User: The target is a polyketide cyclase from Brachybacterium.

Target sequence: MSLPPVLVRLFDAENRRDWSDLAALLHPDVEWTVVPSQRGRSVGIAAYLERLEGAYSESGGTTLKVRHVIRGGDDLTATELVDQDGGVSLEVFQLEDGRVRRTWEYLFHAPVQEISAGDELPAAPG

Starting minibinder sequence: SSSDTKFIYKLAQPLIEDILLFAKKRKENGDDDELDEDIKNAVKLLKFLVNYAGDDPEFRKKYSSLIDKHSDEFSEIFEKYFN

Predicted starting complex, target first:
């Protein structure tokens, strides 16, 4: 299953640092949540762009490739993104009216200890 | 496939942990509109992952073990937030 066209355009705009093109693909009430959710959430286009621009102010030059995609029958698409430095980001997108309404960004770090204490599942991928 | 299973599991595990943390916060601190919305959205995402992976035996083994371990908490959340 291929990437929805809006996400193709989104990643292309991000890789070109074309924030104006990218903003046009966002729902006005777009939310960006970091999982686990205690790490932060932004609401609205301005906050989304501020966070995204901030992420690139120190890295410069990095581009994203989509390594893995799964797509629900509805409005959800999950992606594995890899930058040219080997960094991995897992992101899920919810679309509404052809625009990005919600994103969830997964950070691979130690989870909240009280939840993971008895968990026998594998650690984050190496 | 095996790569799909690994990818889905990477998403499901921290999401399940997040939902359990939300449930604990709700129990300790009471209801909160932002917390309720966070739970609703996380449950929707978990449902997507489970439905996508539903028949995969490796996912079912790992996912079922985690859900069974916390079954009381998930039953309460699913009853409140899945409709």
């Amino acid at each position: 299953m291929s990437l929805p066209p809006v996400l193709v355009r989104l990643f292309d705009a991000e890789n070109r640092r074309d924030w104006s093109d990218l903003a046009a693909l966002l729902h006005p009430d777009v939310e960006w949540t970091v999982v686990p959710s205690q790490r932060g959430r932004s609401v609205g286009i301005a906050a989304y762009l501020e966070r995204l621009e901030g992420a690139y102010s120190e890295s410069g030059g990095t581009t994203l490739k989509v390594r893995h995609v799964i797509r629900g029958g509805d409005d959800l698409t999950a992606t594995e993104l890899v930058d040219q430095d080997g960094g991995v980001s897992l992101e899920v997108f919810q679309l509404e009216d052809g625009r990005v309404r919600r994103t969830w960004e997964y950070l691979f770090h130690a989870p909240v200890q009280e939840i993971s204490a008895g968990d026998e599942l594998p650690a984050a991928p190496g | 496939s095996s790569s799909d299973t690994k990818f889905i599991y990477k998403l499901a595990q921290p999401l399940i942990e997040d939902i359990l943390l939300f449930a604990k916060k709700r129990k300790e601190n009471g209801d909160d509109d932002e917390l309720d919305e966070d739970i609703k959205n996380a449950v929707k995402l978990l449902k997507f992952l489970v439905n996508y992976a539903g028949d995969d035996p490796e996912f079912r083994k790992k996912y079922s073990s985690l859900i069974d371990k916390h079954s009381d908490e998930f039953s309460e959340i699913f009853e409140k937030y899945f409709n």

Expert: All structures and binding outcomes here come from computer models of the complex, not from measurements.

User: The first round makes Q13F+F48H in the binder. True or false: this variant is predicted to bind less tightly than the starting sequence.

Expert: True, far less tightly. In the starting design, Q13 in helix 1 touches target L121, while F48 in helix 2 covers target I70, R71, G72, L76 and A78. The variant has no reliable placement. A polar histidine probably suits that largely nonpolar patch poorly, though Q13F may contribute. The starting design remains the parent sequence.

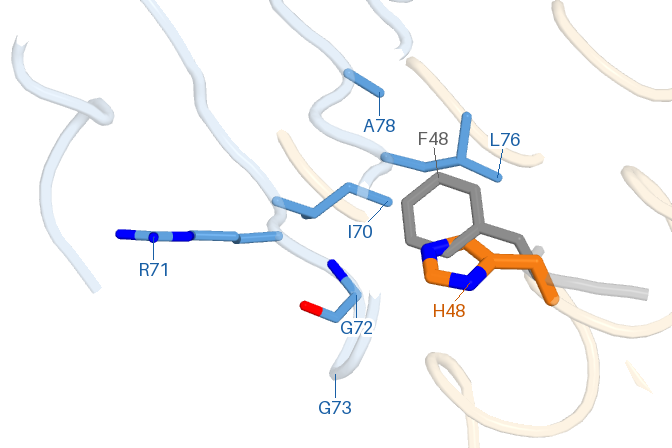
F48H, with the variant laid onto the earlier pose, showing the old side chain in gray, the new in orange and target I70, L76 and A78 in blue. The close-ups each come from a single predicted structure, whose polar contacts are dashed; the text goes by what most predictions agree on, which may be fewer bonds.

User: Claim: E17Y+K69Y and the parent sequence have about equal predicted binding. True or false?

Expert: False; the variant is modelled to bind worse and is dropped. Binder E17 has no stable contact, whereas Y17 reaches target P122. In helix 3, K69 grazes target E120, but Y69 holds nothing. The binder shifts, and the contacts offer no clear explanation for the decline.

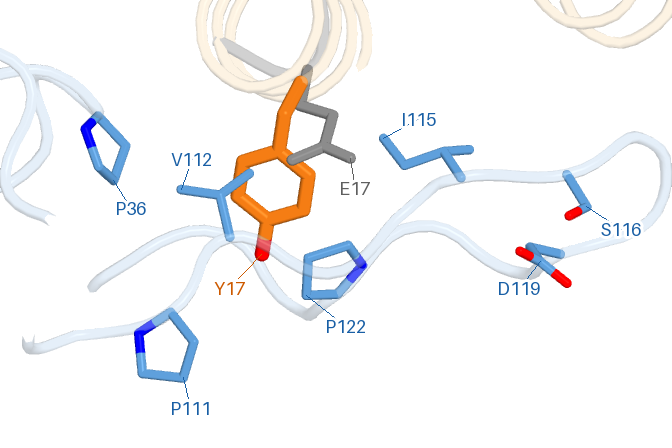
E17Y near target P36, I115 and P122.

User: Does D18Y+F22Y+L45A+L49V impair predicted binding?

Expert: Yes, severely, so the parent sequence stays. Binder D18 hydrogen-bonds to target S37, including its backbone, and F22 rests against the same serine. L45 lies on target V92 and W104, while L49 only brushes target I70. The variant finds no dependable binding position. Losing the aspartate's bonds or the leucine's bulk at 45 could each be responsible.

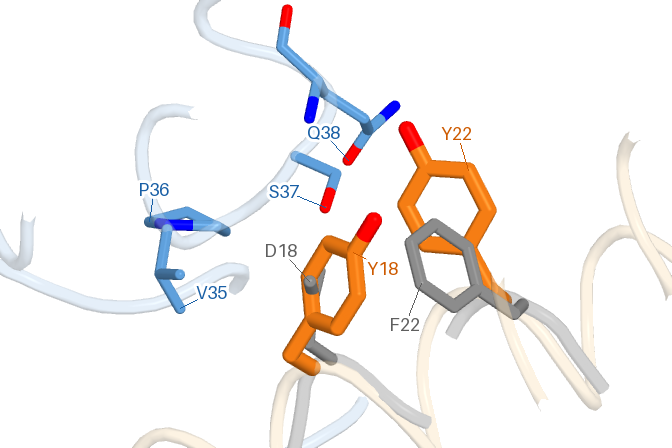
D18Y and F22Y by target P36 and S37, with the variant laid onto the earlier pose.

User: Where does L45Y stand relative to the parent sequence in predicted binding?

Expert: Far behind, and it is discarded. Leucine fits against target V92 and W104, but with tyrosine the model cannot settle on a complex. As this is the only mutation, a large, rigid ring probably does not fit this spot on helix 2.

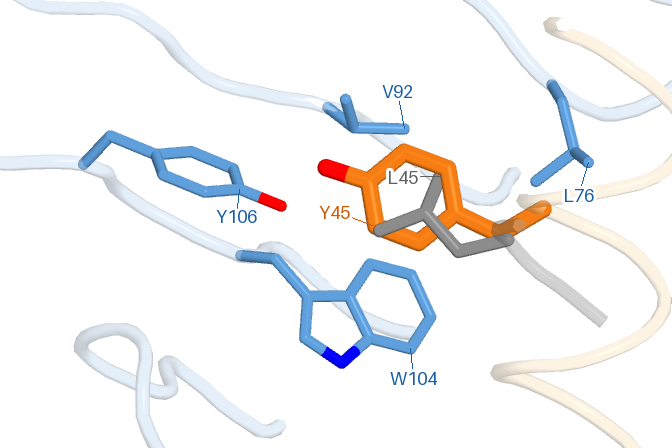
L45Y among target L76, V92, W104 and Y106.

User: True or false: E37L+F48G is expected to bind less tightly than the parent sequence.

Expert: True, so it is not kept. Binder E37 forms a salt bridge with target R102 while sitting near the like-charged target E31; L37 instead leans on target R41. Glycine at 48 gives up the phenylalanine's broad coverage and merely skims target L76. The binder shifts, and the uncovered nonpolar patch is a plausible cause of the loss.

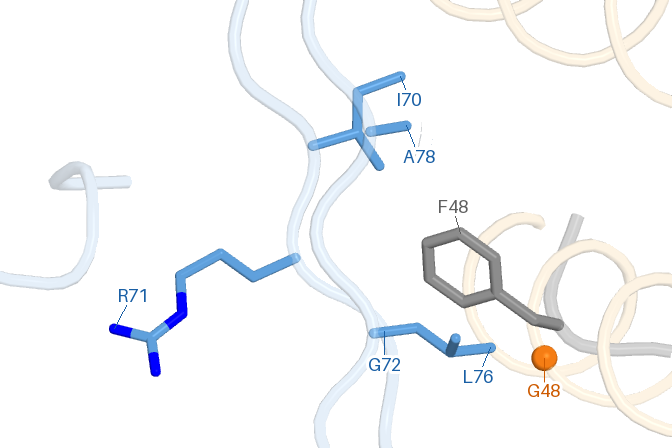
F48G opposite target I70, G72, L76 and A78.

User: Claim: L45Q and the parent sequence are predicted to bind about equally. True or false?

Expert: False; the variant is predicted to bind better and becomes the parent sequence. Glutamine keeps the leucine's contacts with target V92 and W104 and adds a hydrogen bond to target Y106. A slim, flexible chain with a polar tip seems to fit where tyrosine does not. As the binder adjusts, its N41 reaches target W104 and its D4 loses a hydrogen bond to target H68.

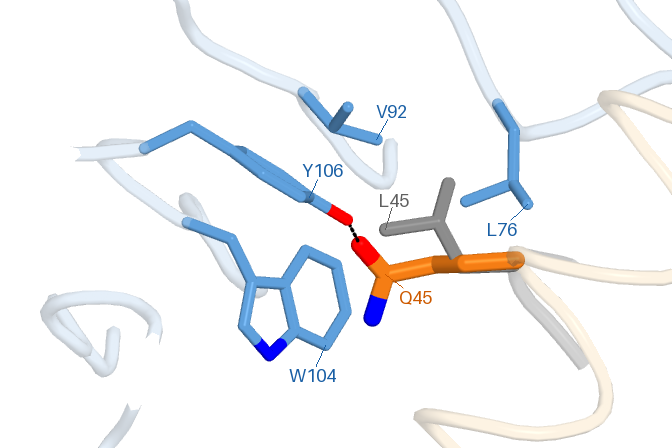
L45Q beside target V92, W104 and Y106.

User: Does K6L+F7Y+E34L weaken binding in the model?

Expert: Yes, greatly, and it is rejected. Binder F7 nestles among target H68, I70, A78, T79, E80 and L90, but Y7 retains only E80. L34 loses the glutamate's salt bridge to target R41, and L6, replacing a free lysine, just grazes target I115 and S116. The binder moves, also breaking the salt bridge from its K10 to target E80. The added hydroxyl may fit poorly at 7, but it is not tested alone.

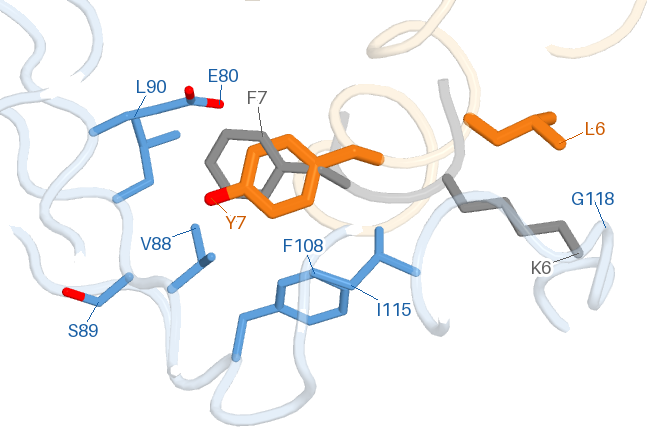
F7Y and K6L near target E80, L90 and I115, with the old binder laid onto the new pose.

User: How does L20H+D38G+F48K+K69N compare with the parent sequence in predicted binding?

Expert: It falls far behind, with no trustworthy docking, and is set aside. Binder L20 and K69 have no lasting target contacts to lose. D38G, however, removes a salt bridge to target R41, and F48K brings a charge to the patch around target I70 and L76. Either could be costly, and glycine may also loosen helix 2.

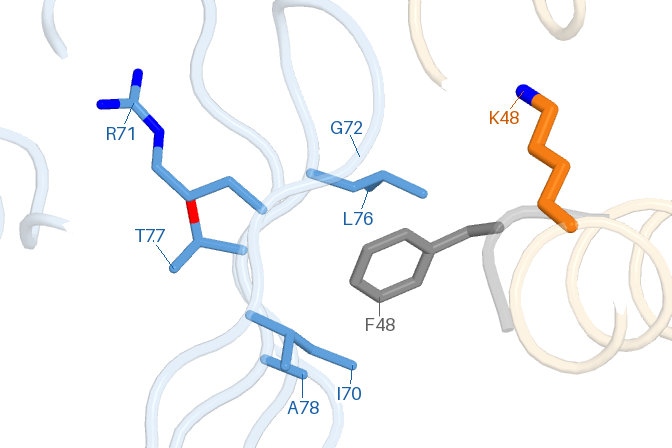
F48K facing target I70, L76 and A78, with the variant laid onto the earlier pose.

User: True or false: P14Q+E34Y+S64Q+F78Y has weaker predicted binding than the parent sequence.

Expert: True, much weaker, so the parent sequence holds. Binder P14 sits against target V35, P36 and Y106, while Q14 only brushes target Y106 and F108. Y34 still touches target R41 but cannot form the salt bridge. Binder positions 64 and 78 stay clear of the target. The binder shifts and its D18 loses a hydrogen bond to the backbone of target S37, perhaps because glutamine is too long at 14.

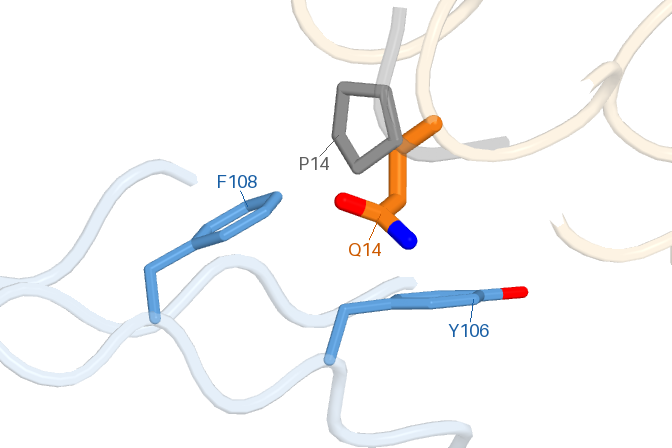
P14Q near target Y106 and F108, with the old binder laid onto the new pose.

User: Claim: D4F+F48M leaves predicted binding about where the parent sequence has it. True or false?

Expert: False; modelled binding improves, and both mutations carry forward. Binder D4 hardly reaches target H68, whereas F4 lies against H68 and I70. M48 covers most of the phenylalanine's patch, trading target T77 for V92. In the adjusted complex, binder Y52 hydrogen-bonds to the backbone of target R71. Wider nonpolar coverage may explain the gain, though neither mutation can be credited separately.

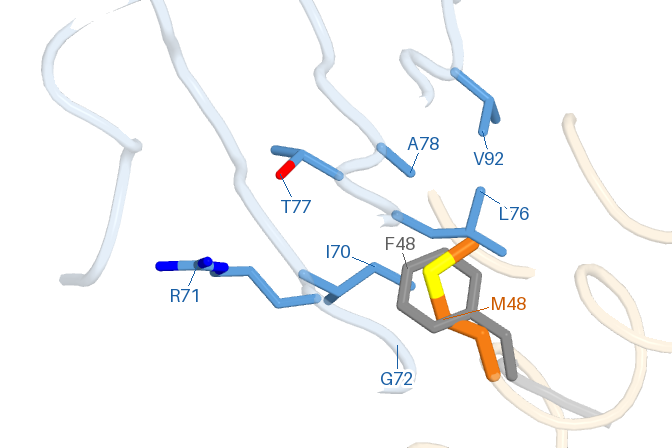
F48M against target I70, L76, A78 and V92.

User: Is Y9F+Q13M+E37D+M48Q predicted to impair binding?

Expert: Yes, heavily, and it is dropped. Binder Y9 and Q13 touch target L121, E37 grazes target R102, and M48 spans the patch around target I70. The binder moves, and none of the replacements keeps a stable contact. Glutamine resembles methionine in size, so its polarity is a suspect at 48, although the other mutations cloud the comparison.

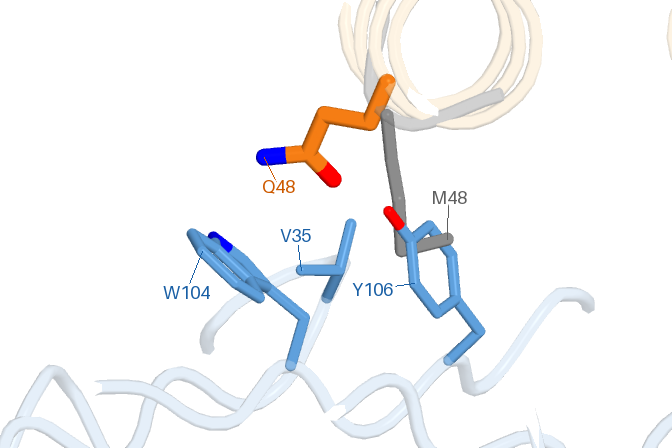
M48Q with target V35, W104 and Y106, and the old binder laid onto the new pose.

User: Where does P14A+L15I+L49V rank against the parent sequence in predicted binding?

Expert: Ahead, making it the new parent sequence. A14 keeps the proline's contact with target Y106 but leaves V35 and P36. I15 settles against Y106, which leucine only skims, and V49 brushes target I70 as leucine does. The binder resettles, with F4's backbone hydrogen-bonding to target H68, D18 bonding to target S37, and F22 touching that serine. Alanine favors a helix more than proline does, which may help seat helix 1.

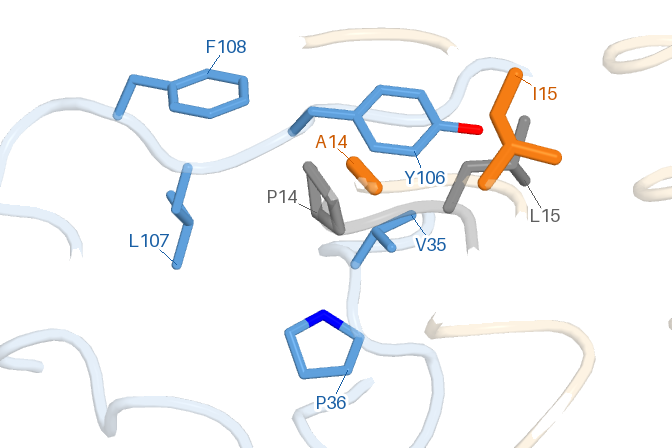
P14A and L15I near target V35, P36 and Y106.

User: True or false: K10N+N41L+A42R+Y52A is modelled to bind less tightly than the parent sequence.

Expert: False; it is predicted to bind more tightly and takes over as the parent sequence. Binder L41 adds target R102 to the asparagine's contact with W104, and R42 hydrogen-bonds to target S37, where alanine has no partner. N10 keeps target F108 but lets go of L90. A52 retains target I70 while giving up M1 and R71, including the hydrogen bond. Binder L11, M48 and V49 also gain contacts, so the combined gains seem to outweigh the losses.

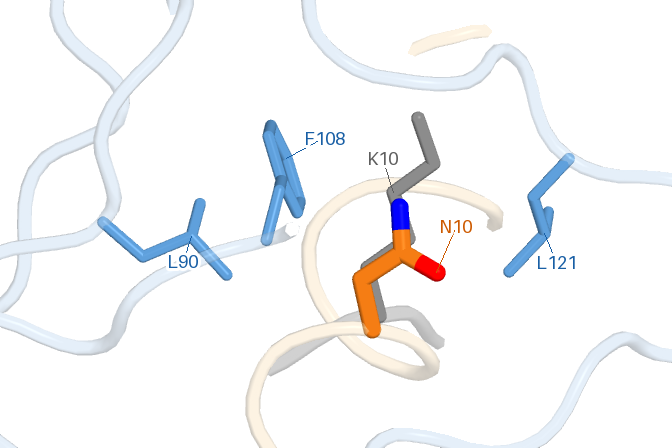
K10N near target L90 and F108.

User: Claim: Y9I+L11W+K62N matches the parent sequence in predicted binding. True or false?

Expert: False; it is expected to bind worse and is not adopted. Binder L11 fits against target L90, V92 and Y106, and W11 additionally reaches I70 and A78. Yet the binder shifts, separating its F7 from target A78 and its V49 from target I70. The tryptophan may be crowding out its neighbors. I9 loses a faint contact with target I115, and binder position 62 stays unengaged.

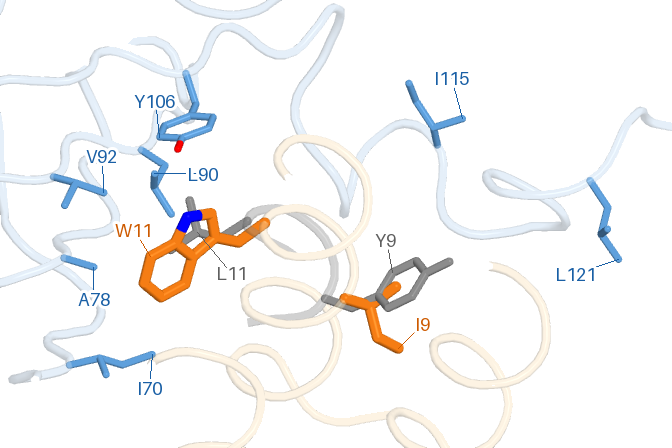
L11W and Y9I with target I70, A78, L90, Y106 and I115.

User: Does F22N+D38W+R42T+M48E harm predicted binding?

Expert: Yes, drastically; no convincing complex forms, and the parent sequence stays. The mutations replace F22 and R42, which both engage target S37, and D38, which pairs with target R41. They also put a carboxylate on the patch that M48 covers, where shedding water would probably be costly. The blame cannot be divided among them.

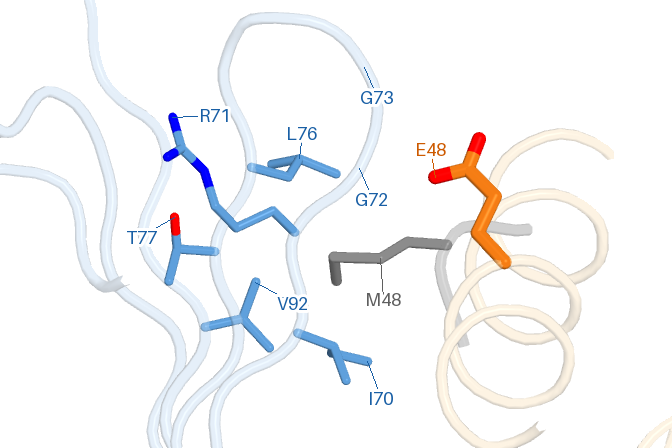
M48E opposite target I70, L76 and V92, with the variant laid onto the earlier pose.

User: Where does E58D stand next to the parent sequence in predicted binding?

Expert: Level with it, so the parent sequence is retained. Neither acid at this helix 3 position holds the target, which is consistent with the neutral result. The binder does shift, and its M48 leaves target T77 at no evident cost.

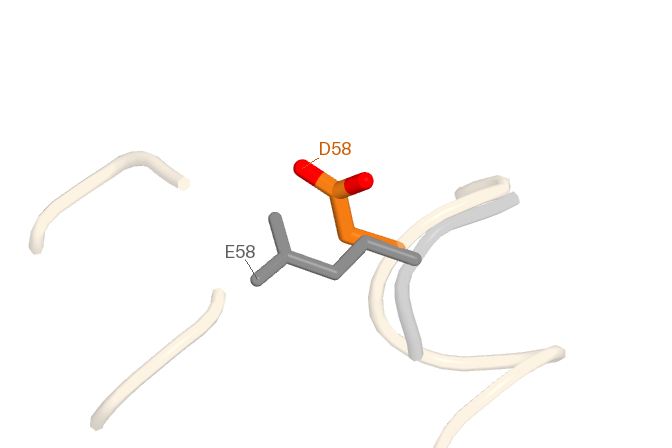
E58D, with the old binder laid onto the new pose and no target residue near enough to draw.

User: True or false: K44I is predicted to bind less tightly than the parent sequence.

Expert: False; modelled binding is roughly equal, and lysine stays. Binder K44 forms a salt bridge with target D75 and touches L76, whereas I44 lies against target D74 and L76. Binder Q45 gains target L76 while V49 loses target I70. Nonpolar contact apparently makes up for the lost charge pair.

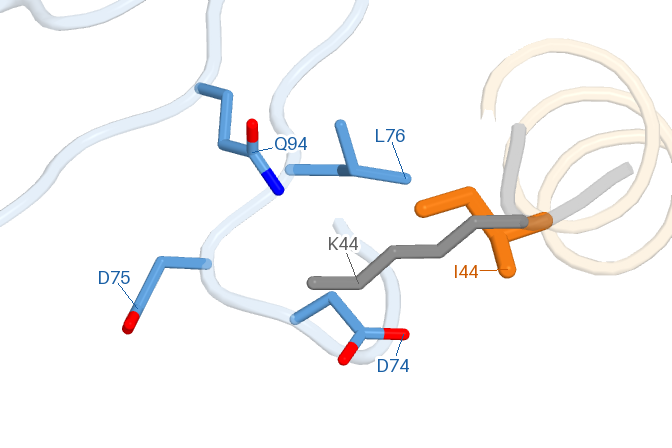
K44I beside target D74, D75 and L76.

User: Claim: Y9F+N10T+D38E+L41W and the parent sequence have about the same predicted affinity. True or false?

Expert: True, about the same, so it is not carried forward. Binder E38 preserves the salt bridge to target R41, and W41 adds target L76 and Q94 to the leucine's R102 and W104. T10 trades target F108 for L90, and F9 loses a glancing contact with target I115. The binder shifts, and the larger footprint brings no net gain.

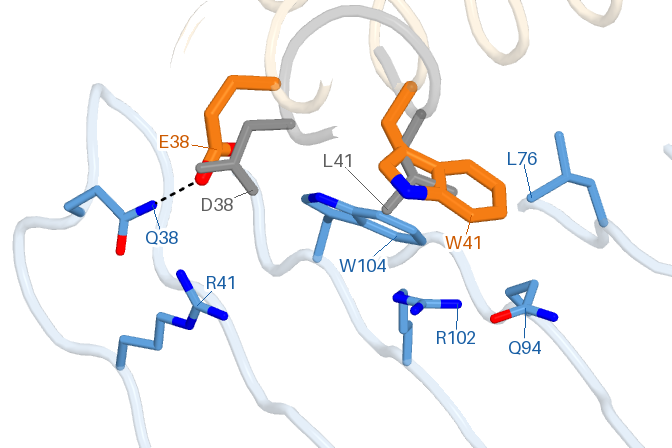
L41W and D38E near target R41, Q94, R102 and W104.

User: Which design is best overall?

Expert: The one carrying D4F+K10N+P14A+L15I+N41L+A42R+L45Q+F48M+L49V+Y52A. Its predicted binding is far better than the starting design's, and its interface is modelled with confidence.

Final sequence: SSSFTKFIYNLAQAIIEDILLFAKKRKENGDDDELDEDIKLRVKQLKMVVNAAGDDPEFRKKYSSLIDKHSDEFSEIFEKYFN

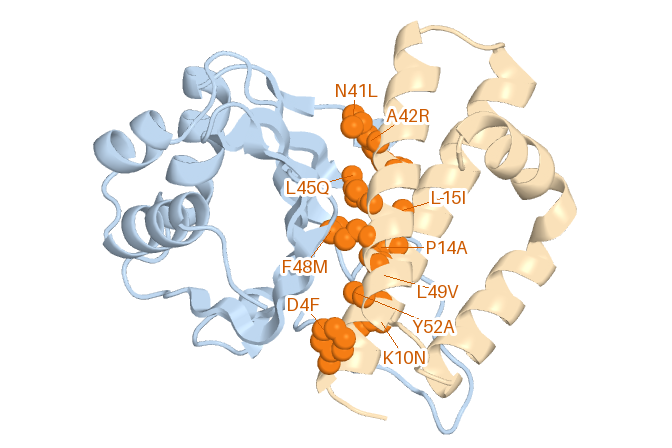
The whole final complex, with the target in pale blue, the binder in pale orange and side chains that differ from the start as orange spheres.

User: What does this target want from a binder?

Expert: The predictions favor nonpolar side chains from helices 1 and 2 laid across the target's strands. Binder F4, F7, L11 and M48 cover the surface around target I70, A78 and L90, while small A14 and branched I15 meet target Y106, and L41 meets target W104.

Around that core they favor well-placed polar groups. Glutamine at binder position 45, bonding to target Y106, is the only improvement isolated by a single mutation. Binder D18 and R42 hydrogen-bond to target S37, and an acid at binder position 38 pairs with target R41. Position 44 accepts lysine or isoleucine.

The predictions disfavor tyrosine at binder position 45. Less certainly, since these come with other mutations, they argue against glycine or polar and charged residues at 48, tyrosine at 7, tryptophan at 11 and glutamine at 14. A side chain that fits without displacing its neighbors appears more useful than one that simply touches more of the target.